Target, an Lrp/AsnC family transcriptional regulator from Pseudomonadota: MDEFDLKILRLLQRDSTLSVDALAEEVGLSRNACWRRVKLLEGSGVILGRRALLDPEALGCNLMAIVLIRTTGHDTGWREAFQRAVATMPEVVGAYRMTGDLDYMLRVRVADMVAYDRFYKALTSRVQIADISASFVMEFLKDTTELPL

Starting antibody Fv: VH: EVQLQESGPSLVKPSQTLSLTCSVTGDSITKSAWSWIRKFPGNKLEYMGYISDDGSTYYHPSLKSRISITRDTSKNQYYLQLNSVTTEDTATYYCARDFLDYWGQGTSVTVSS VL: DIVLTQSPATLSVTPGDSVSLSCRASQSIGDDLHWYQQKSHESPRLLIKYATTSLSGIPSRFSGSGSGTDFTLSINSVETEDFGMYFCQQDLITPATFGGGTKLEIK

Here is the predicted structure of the unmutated complex.
């Protein structure tokens, strides 16, 4: 990983639609050198993929809930059920196991409170949860996928 | 299976424009970048420029004021135009695919009055 | 512009000899160094890309080594069809540049 690679990554994470020629010009490489480096970064798994960013409000997913979970147990059966639930529930756009007083945090996208309630009922029917709380996001101050390179 | 063939005049007078055609078979010119390279007497090779898959171009800085590379995707051909030639432009001109893995046979061009 | 200096300018050998051709870059180009062969009345032929990677169909007697600024093309047991010009080329930084060439000729 050298300075050319880092410059490529900085540019691509902000605009992945750049042509190889445009990217090469910006980083100061030839087209072919730039193309090769991008392919190596993709092949090594440094670039995980390319995806469009979507407007949640335009698509009826404008409500975000931060869901905090404490479980009564961590046995293998519970963990498998929980993992299966979050993997198959499209409303869950992030799921994290945490250190500290609470066990898990979910980022949940739904259209409204009625849809959240349906999600809540579906989740709690699949896994037993000791404590669950939801905080709803009122304002997005910063929400980026960019890494600090 | 990719083949490139240069064509054009073998003699051009000073101050005129050199125009060459590269005909490509076995590949679509919209899938790659396509280059022009020349070899001077004395075996010096110079990379002149390319036209990219999206039609954008790159030109060697020493040629930038005189060179144009264009294409016709319906004919699967791309072109070199070099304006205001001098005897120093006498060379063998090659077309090549972007990683220089396929080259044409070359066409000898003499600039002389 | 990155200058590539090839040495020697001419290398006279007998078939069966093993030889090394040198290419030195004016600044580091990592591994972005490529080797071409050009026989009389033919177009250049890419032998080695990225310093060490042989193209399909290139005889195994050709090998490339080096990185950074110093690069070598080695020909193990030269054959009569190997005589001709050899060029190195960098394509890390535009403009792409070629070395001045090494002529491999029969002694």
């Amino acid at each position: 990983m050298d300075e050319f690679d880092l410059k490529i990554l900085r540019l691509l994470q902000r605009d992945s639609t750049l042509s190889v020629d445009a990217l090469a010009e910006e980083v100061g490489l030839s087209r072919n050198a730039c193309w090769r480096r991008v392919k190596l970064l993709e092949g090594s798994g440094v670039i995980l993929g390319r995806r469009a960013l979507l407007d949640p409000e335009a698509l009826g997913c404008n409500l975000m809930a931060i869901v905090l979970i404490r479980t009564t147990g961590h046995d293998t059966g519970w963990r498998e059920a929980f993992q299966r639930a979050v993997a198959t529930m499209p409303e869950v756009v992030g799921a994290y196991r945490m250190t500290g007083d609470l066990d898990y945090m979910l980022r949940v996208r739904v259209a409204d409170m009625v849809a959240y309630d349906r999600f809540y009922k579906a989740l709690t029917s699949r896994v037993q949860i000791a404590d669950i709380s939801a905080s709803f996001v009122m304002e997005f101050l910063k929400d980026t996928t960019e890494l600090p390179l | 299976e990719v083949q490139l063939q240069e064509s054009g005049p073998s003699l051009v007078k000073p101050s005129q424009t050199l125009s060459l055609t590269c005909s490509v078979t076995g590949d679509s010119i919209t899938k790659s970048a396509w280059s022009w390279i020349r070899k001077f007497p004395g075996n010096k090779l110079e990379y002149m420029g390319y036209i990219s898959d999206d039609g954008s171009t790159y030109y060697h800085p020493s040629l930038k004021s005189r060179i144009s590379i264009t294409r016709d995707t319906s004919k699967n051909q791309y072109y070199l135009q070099l304006n205001s030639v001098t005897t120093e432009d006498t060379a063998t001109y090659y077309c090549a695919r972007d990683f220089l893995d396929y080259w044409g046979q070359g066409t000898s061009v003499t600039v002389s009055s | 512009d990155i200058v590539l200096t090839q040495s020697p300018a001419t290398l006279s050998v007998t078939p069966g000899d093993s030889v090394s051709l040198s290419c030195r870059a004016s600044q580091s180009i990592g591994d972005d160094l490529h080797w071409y062969q050009q026989k009389s009345h033919e177009s250049p032929r890419l032998l080695i890309k990225y310093a060490t990677t042989s193209l399909s169909g290139i005889p195994s007697r050709f090998s490339g080594s080096g990185s950074g600024t110093d690069f070598t093309l080695s020909i193990n047991s030269v054959e009569t069809e190997d005589f001709g010009m050899y060029f190195c080329q960098q394509d890390l930084i535009t403009p792409a540049t070629f070395g001045g060439g090494t002529k491999l000729e029969i002694k």

The site centres on target Leu29 and Ser30, in a loop, and the helical residues Asp21, Arg31, Asn32, Trp35 and Arg36. The antibody's heavy chain (HC) meets Asp21, Arg31, Asn32 and Trp35, while its light chain (LC) meets Leu29, Ser30, Asn32 and Arg36. Antibody residues carry HC or LC and are numbered sequentially along each chain; unlabelled residues are the target's.

All structures here are computer models, and all outcomes are predicted from them rather than measured. The baseline is the best design so far.

Q: What happens with LC Asp32Asn, LC Tyr50Arg and LC Leu92Ala together?

A: They are predicted to weaken binding sharply. The complex cannot be modelled reliably, so the new contacts are unknown. Originally, LC Asp32 grazes Ala33, LC Tyr50 lies against Arg36, and LC Leu92 touches Leu29. Charge repulsion from Arg36 and lost hydrophobic contact are plausible causes. The baseline stays.

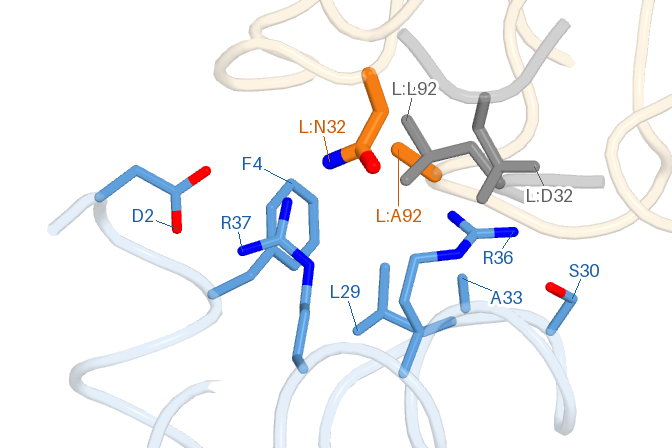
LC Leu92Ala and LC Asp32Asn near Leu29, Ser30, Ala33 and Arg36, with old side chains gray, new ones orange and target residues blue. These views use one predicted model apiece and draw its polar contacts as dashes; a bond that most other predictions lack is treated as absent in the text.

Q: How does LC Ile93Phe fare?

A: It is predicted to boost binding. Isoleucine only skims Phe4, Gly28, Leu29 and Ser30, whereas phenylalanine settles against Phe4 and Leu29. The larger ring probably covers this hydrophobic patch better. The mutation joins the baseline.

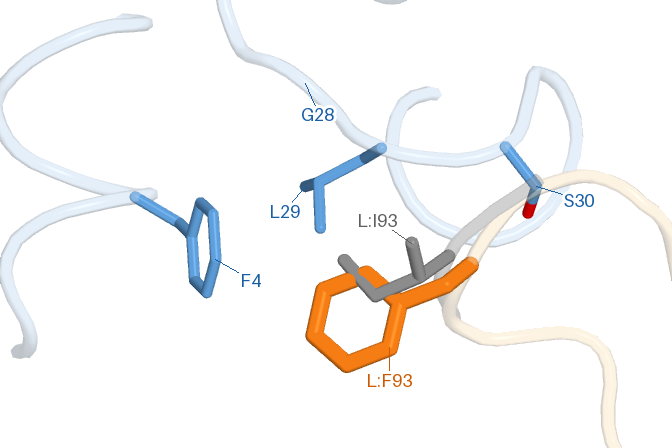
LC Ile93Phe with Phe4, Gly28, Leu29 and Ser30.

Q: What about HC Ser56Thr with LC Tyr50Phe?

A: This candidate scores far below the baseline and is dropped. HC Thr56 and HC Tyr50 gain contact with Asp21, and LC Phe50 still meets Arg36, but HC Asp98 loses its backbone hydrogen bond to Asn32. These modest shifts do not readily explain so large a fall.

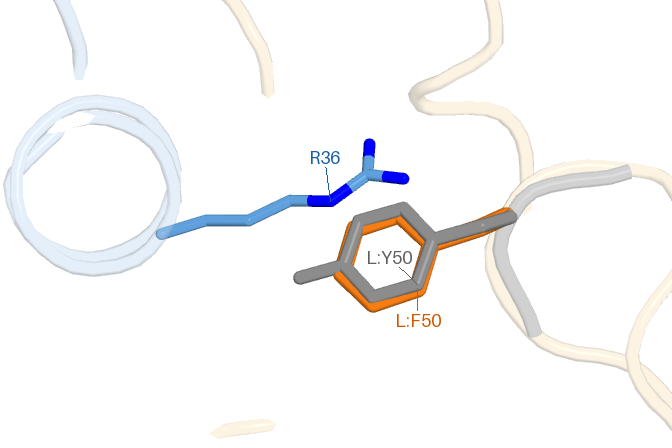
LC Tyr50Phe beside Arg36.

Q: What follows from HC Asp53Gln and LC Asp91Thr?

A: The pair is predicted to diminish binding and is not kept. HC Gln53 removes a like charge near Asp21 but trades a salt bridge to Arg31 for a hydrogen bond. LC Thr91 keeps the backbone bond to Ser30 but loses aspartate's other hydrogen bonds to Ser30 and Asn32. Further HC contacts with Arg31 and Asn32 disappear, apparently outweighing gains that include an LC Asp32 salt bridge to Arg36.

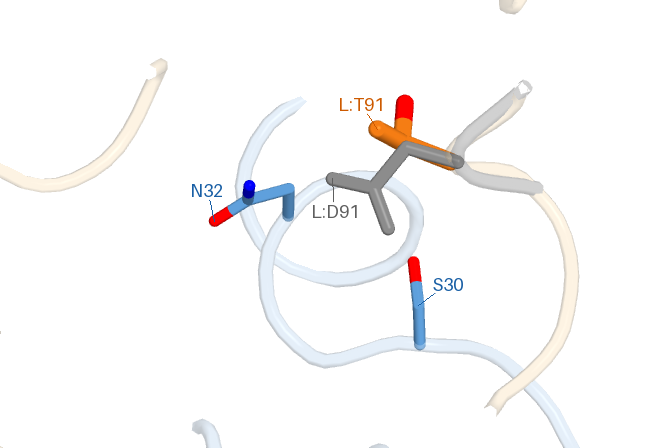
LC Asp91Thr with Ser30 and Asn32.

Q: How do HC Ala33Asp and HC Phe99Asn compare with the baseline?

A: They score far below it, so it stands. HC Asp33 gains a salt bridge to Arg31, but HC Ser52 stops hydrogen bonding to Asp21 and Arg31. Where HC Phe99 rested against Asn32 and Trp35, asparagine merely brushes Asn32. Either the disturbed network or the missing ring could be responsible.

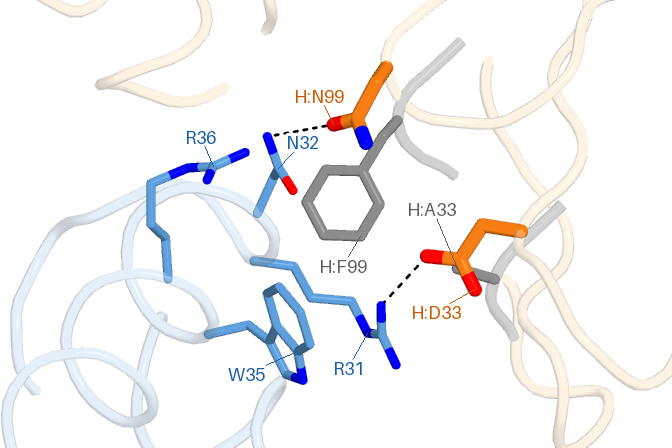
HC Phe99Asn and HC Ala33Asp with Arg31, Asn32, Trp35 and Arg36.

Q: What do HC Ala33Ser, HC Phe99Leu and LC Asp31Trp do?

A: Together they are predicted to weaken binding greatly, and are discarded. No dependable model emerges. The old residues touched Arg31, lay against Asn32 and Trp35, and formed a salt bridge with Arg36, respectively; which change matters most is unclear.

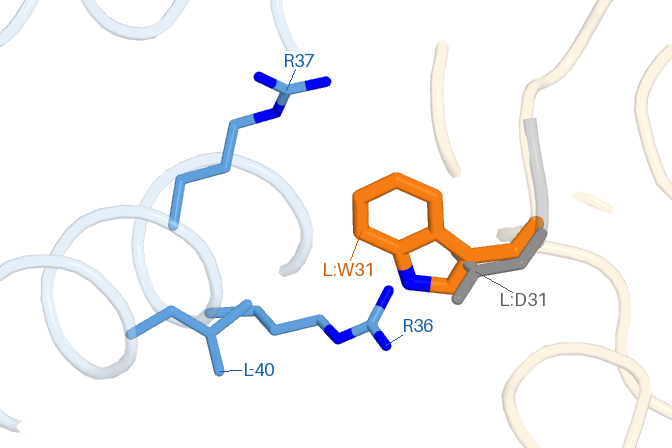
LC Asp31Trp, laid onto the earlier design's pose, near Arg36, Arg37 and Leu40.

Q: And LC Thr94Asn with LC Ala96Leu?

A: This pair is predicted to strengthen binding. LC Asn94 sits against Ser30, which threonine only grazed, and LC Leu96 just reaches it, having had no steady contact as alanine. LC Asp32 gains a salt bridge to Arg36, while LC Asp91 loses a hydrogen bond to Ser30. A closer fit may explain the gain, though neither mutation is isolated. Both are carried forward.

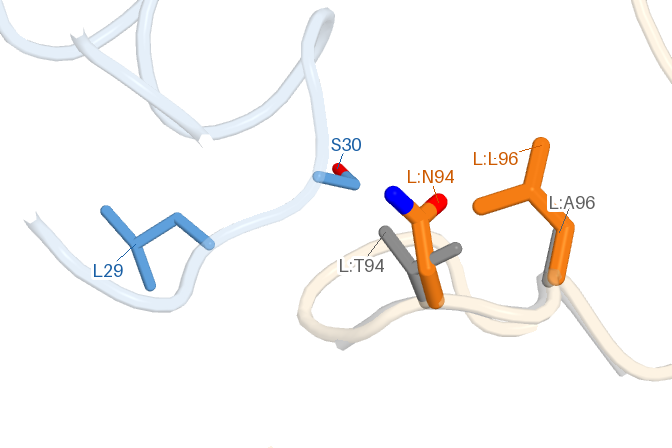
LC Thr94Asn and LC Ala96Leu with Leu29 and Ser30.

Q: What is the effect of LC Ser54Arg?

A: Predicted binding is essentially unchanged. Neither side chain makes lasting contact with the target, so the added charge presumably has no partner there. The baseline keeps serine.

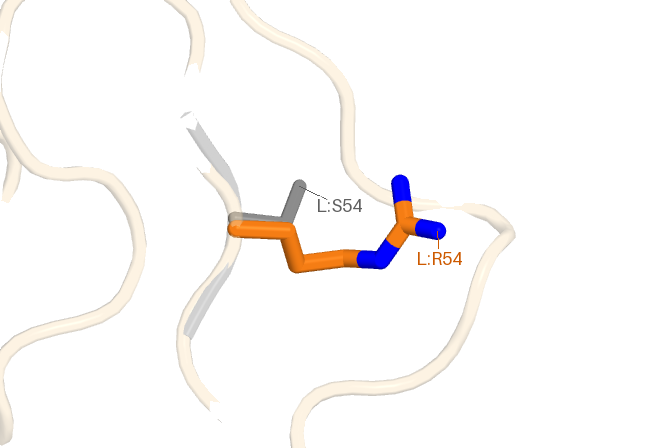
LC Ser54Arg, with no target residue close enough to draw.

Q: How does LC Asn94Glu perform?

A: It scores below the baseline, which keeps asparagine. Glutamate still contacts Ser30 but forms no salt bridge, and the HC Asp98 backbone bond to Asn32 is lost. The longer, charged side chain may unsettle the neighbouring fit.

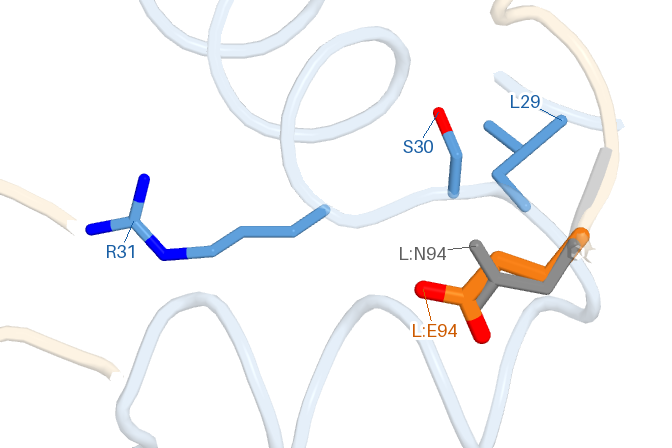
LC Asn94Glu with Leu29, Ser30 and Arg31.

Q: What does LC Asp91Tyr bring?

A: It is predicted to diminish binding and is left out. Tyrosine retains the backbone bond to Ser30 and leans against Asn32, but HC Asp98 again loses its backbone bond to Asn32. The ring may crowd a polar spot better suited to aspartate.

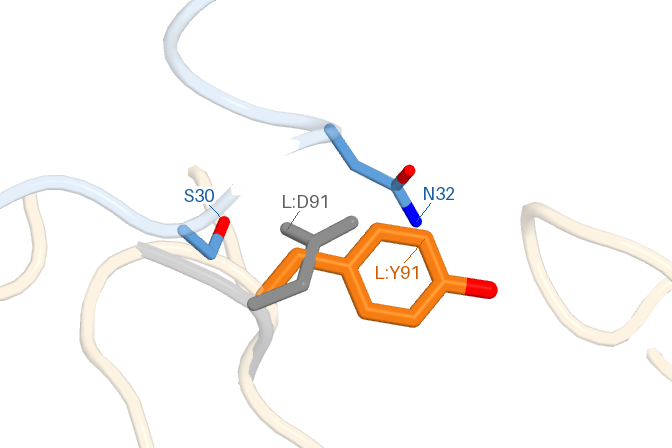
LC Asp91Tyr with Ser30 and Asn32.

Q: What comes of HC Asp53Glu, HC Asp98Ser and LC Tyr50Met?

A: The trio scores above the baseline and replaces it. HC Glu53 preserves the salt bridge to Arg31. HC Ser98 gives up its own for hydrogen bonds to Arg31 and Asn32, keeping the backbone bond. Flexible LC Met50 lies against Arg36, as tyrosine did. Arg36 gains a salt bridge with LC Asp91 and loses that with LC Asp31, while HC Ser52 releases Arg31. This candidate alone cannot apportion the credit.

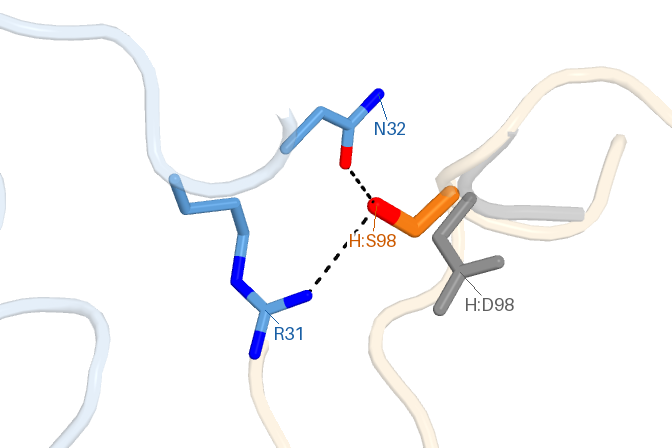
HC Asp98Ser with Arg31 and Asn32.

Q: What if HC Glu53Asp and HC Ser98Asp restore the original aspartates?

A: The candidate scores about level with the baseline, which is retained. Both aspartates form salt bridges with Arg31, HC Ser52 bonds to it again, and the backbone bond to Asn32 survives. Since undoing these mutations makes little difference, LC Met50 is the likeliest source of the preceding gain.

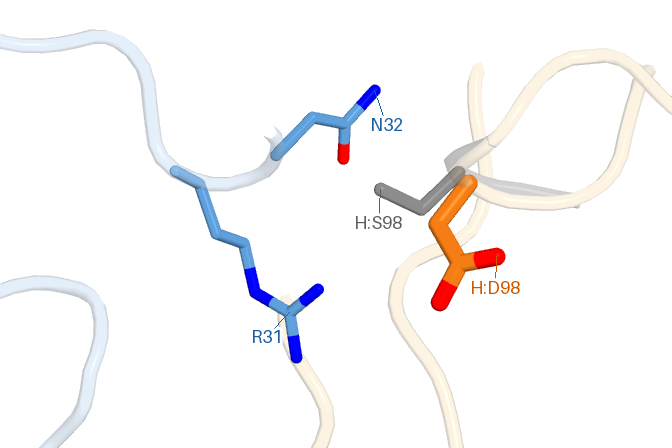
HC Ser98Asp with Arg31 and Asn32.

Q: Where do HC Phe99Gly, LC Leu92Lys and LC Leu96Tyr lead?

A: They are predicted to weaken binding, and none is adopted. Glycine forfeits the contact with Trp35. LC Lys92 still meets Leu29 and Ser30 but puts positive charge near Arg37. LC Tyr96 adds hydrogen bonds to Asn32, which leucine only brushed. These evidently do not compensate, as HC Ser98 also loses bonds to Arg31 and Asn32, and LC Phe93 leaves Leu29.

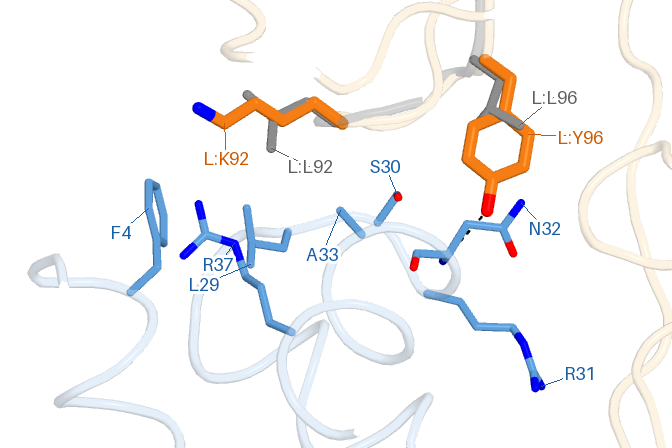
LC Leu92Lys and LC Leu96Tyr near Leu29, Ser30, Asn32 and Arg37.

Q: How do HC Glu53Ala and HC Phe99Ser fare?

A: They score below the baseline and are set aside. Alanine escapes the like charge of Asp21 but cannot form the salt bridge to Arg31, which also loses its bond from HC Ser98. HC Ser99 only grazes Asn32 and misses Trp35. Both small side chains probably leave useful surface unengaged.

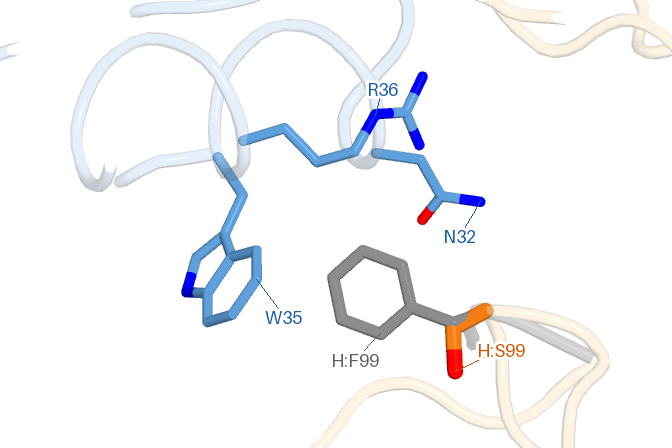
HC Phe99Ser with Asn32, Trp35 and Arg36.

The best design carries HC Asp53Glu and Asp98Ser, with LC Tyr50Met, Ile93Phe, Thr94Asn and Ala96Leu. It scores far above the start, with a confidently modelled interface.

Final sequence: VH: EVQLQESGPSLVKPSQTLSLTCSVTGDSITKSAWSWIRKFPGNKLEYMGYISEDGSTYYHPSLKSRISITRDTSKNQYYLQLNSVTTEDTATYYCARSFLDYWGQGTSVTVSS VL: DIVLTQSPATLSVTPGDSVSLSCRASQSIGDDLHWYQQKSHESPRLLIKMATTSLSGIPSRFSGSGSGTDFTLSINSVETEDFGMYFCQQDLFNPLTFGGGTKLEIK

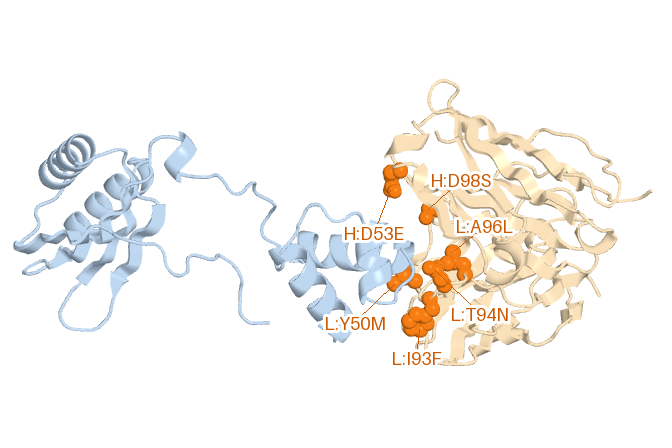
The final complex, with the target pale blue, the antibody pale orange and side chains that differ from the start as orange spheres.

The predictions favor an aromatic ring at LC 93 against Phe4 and Leu29, with LC Leu92 alongside, and neutral LC Asn94 at Ser30. Around Arg36 they favor LC Met50 and aspartates at LC 32 and 91. Arg31 appears to suit an acid at HC 53 and either serine or aspartate at HC 98, while HC Tyr50 and Ser52 hydrogen bond to Asp21. They also favor keeping HC Phe99 against Asn32 and Trp35: every replacement scores lower, though none is tested alone.

Changes to avoid, on these predictions, are glutamate at LC 94, tyrosine at LC 91 and, less certainly, positive charge facing Arg36 or Arg37. The HC 98 backbone bond to Asn32 looks worth protecting, since every candidate seen to lose it scores below its baseline.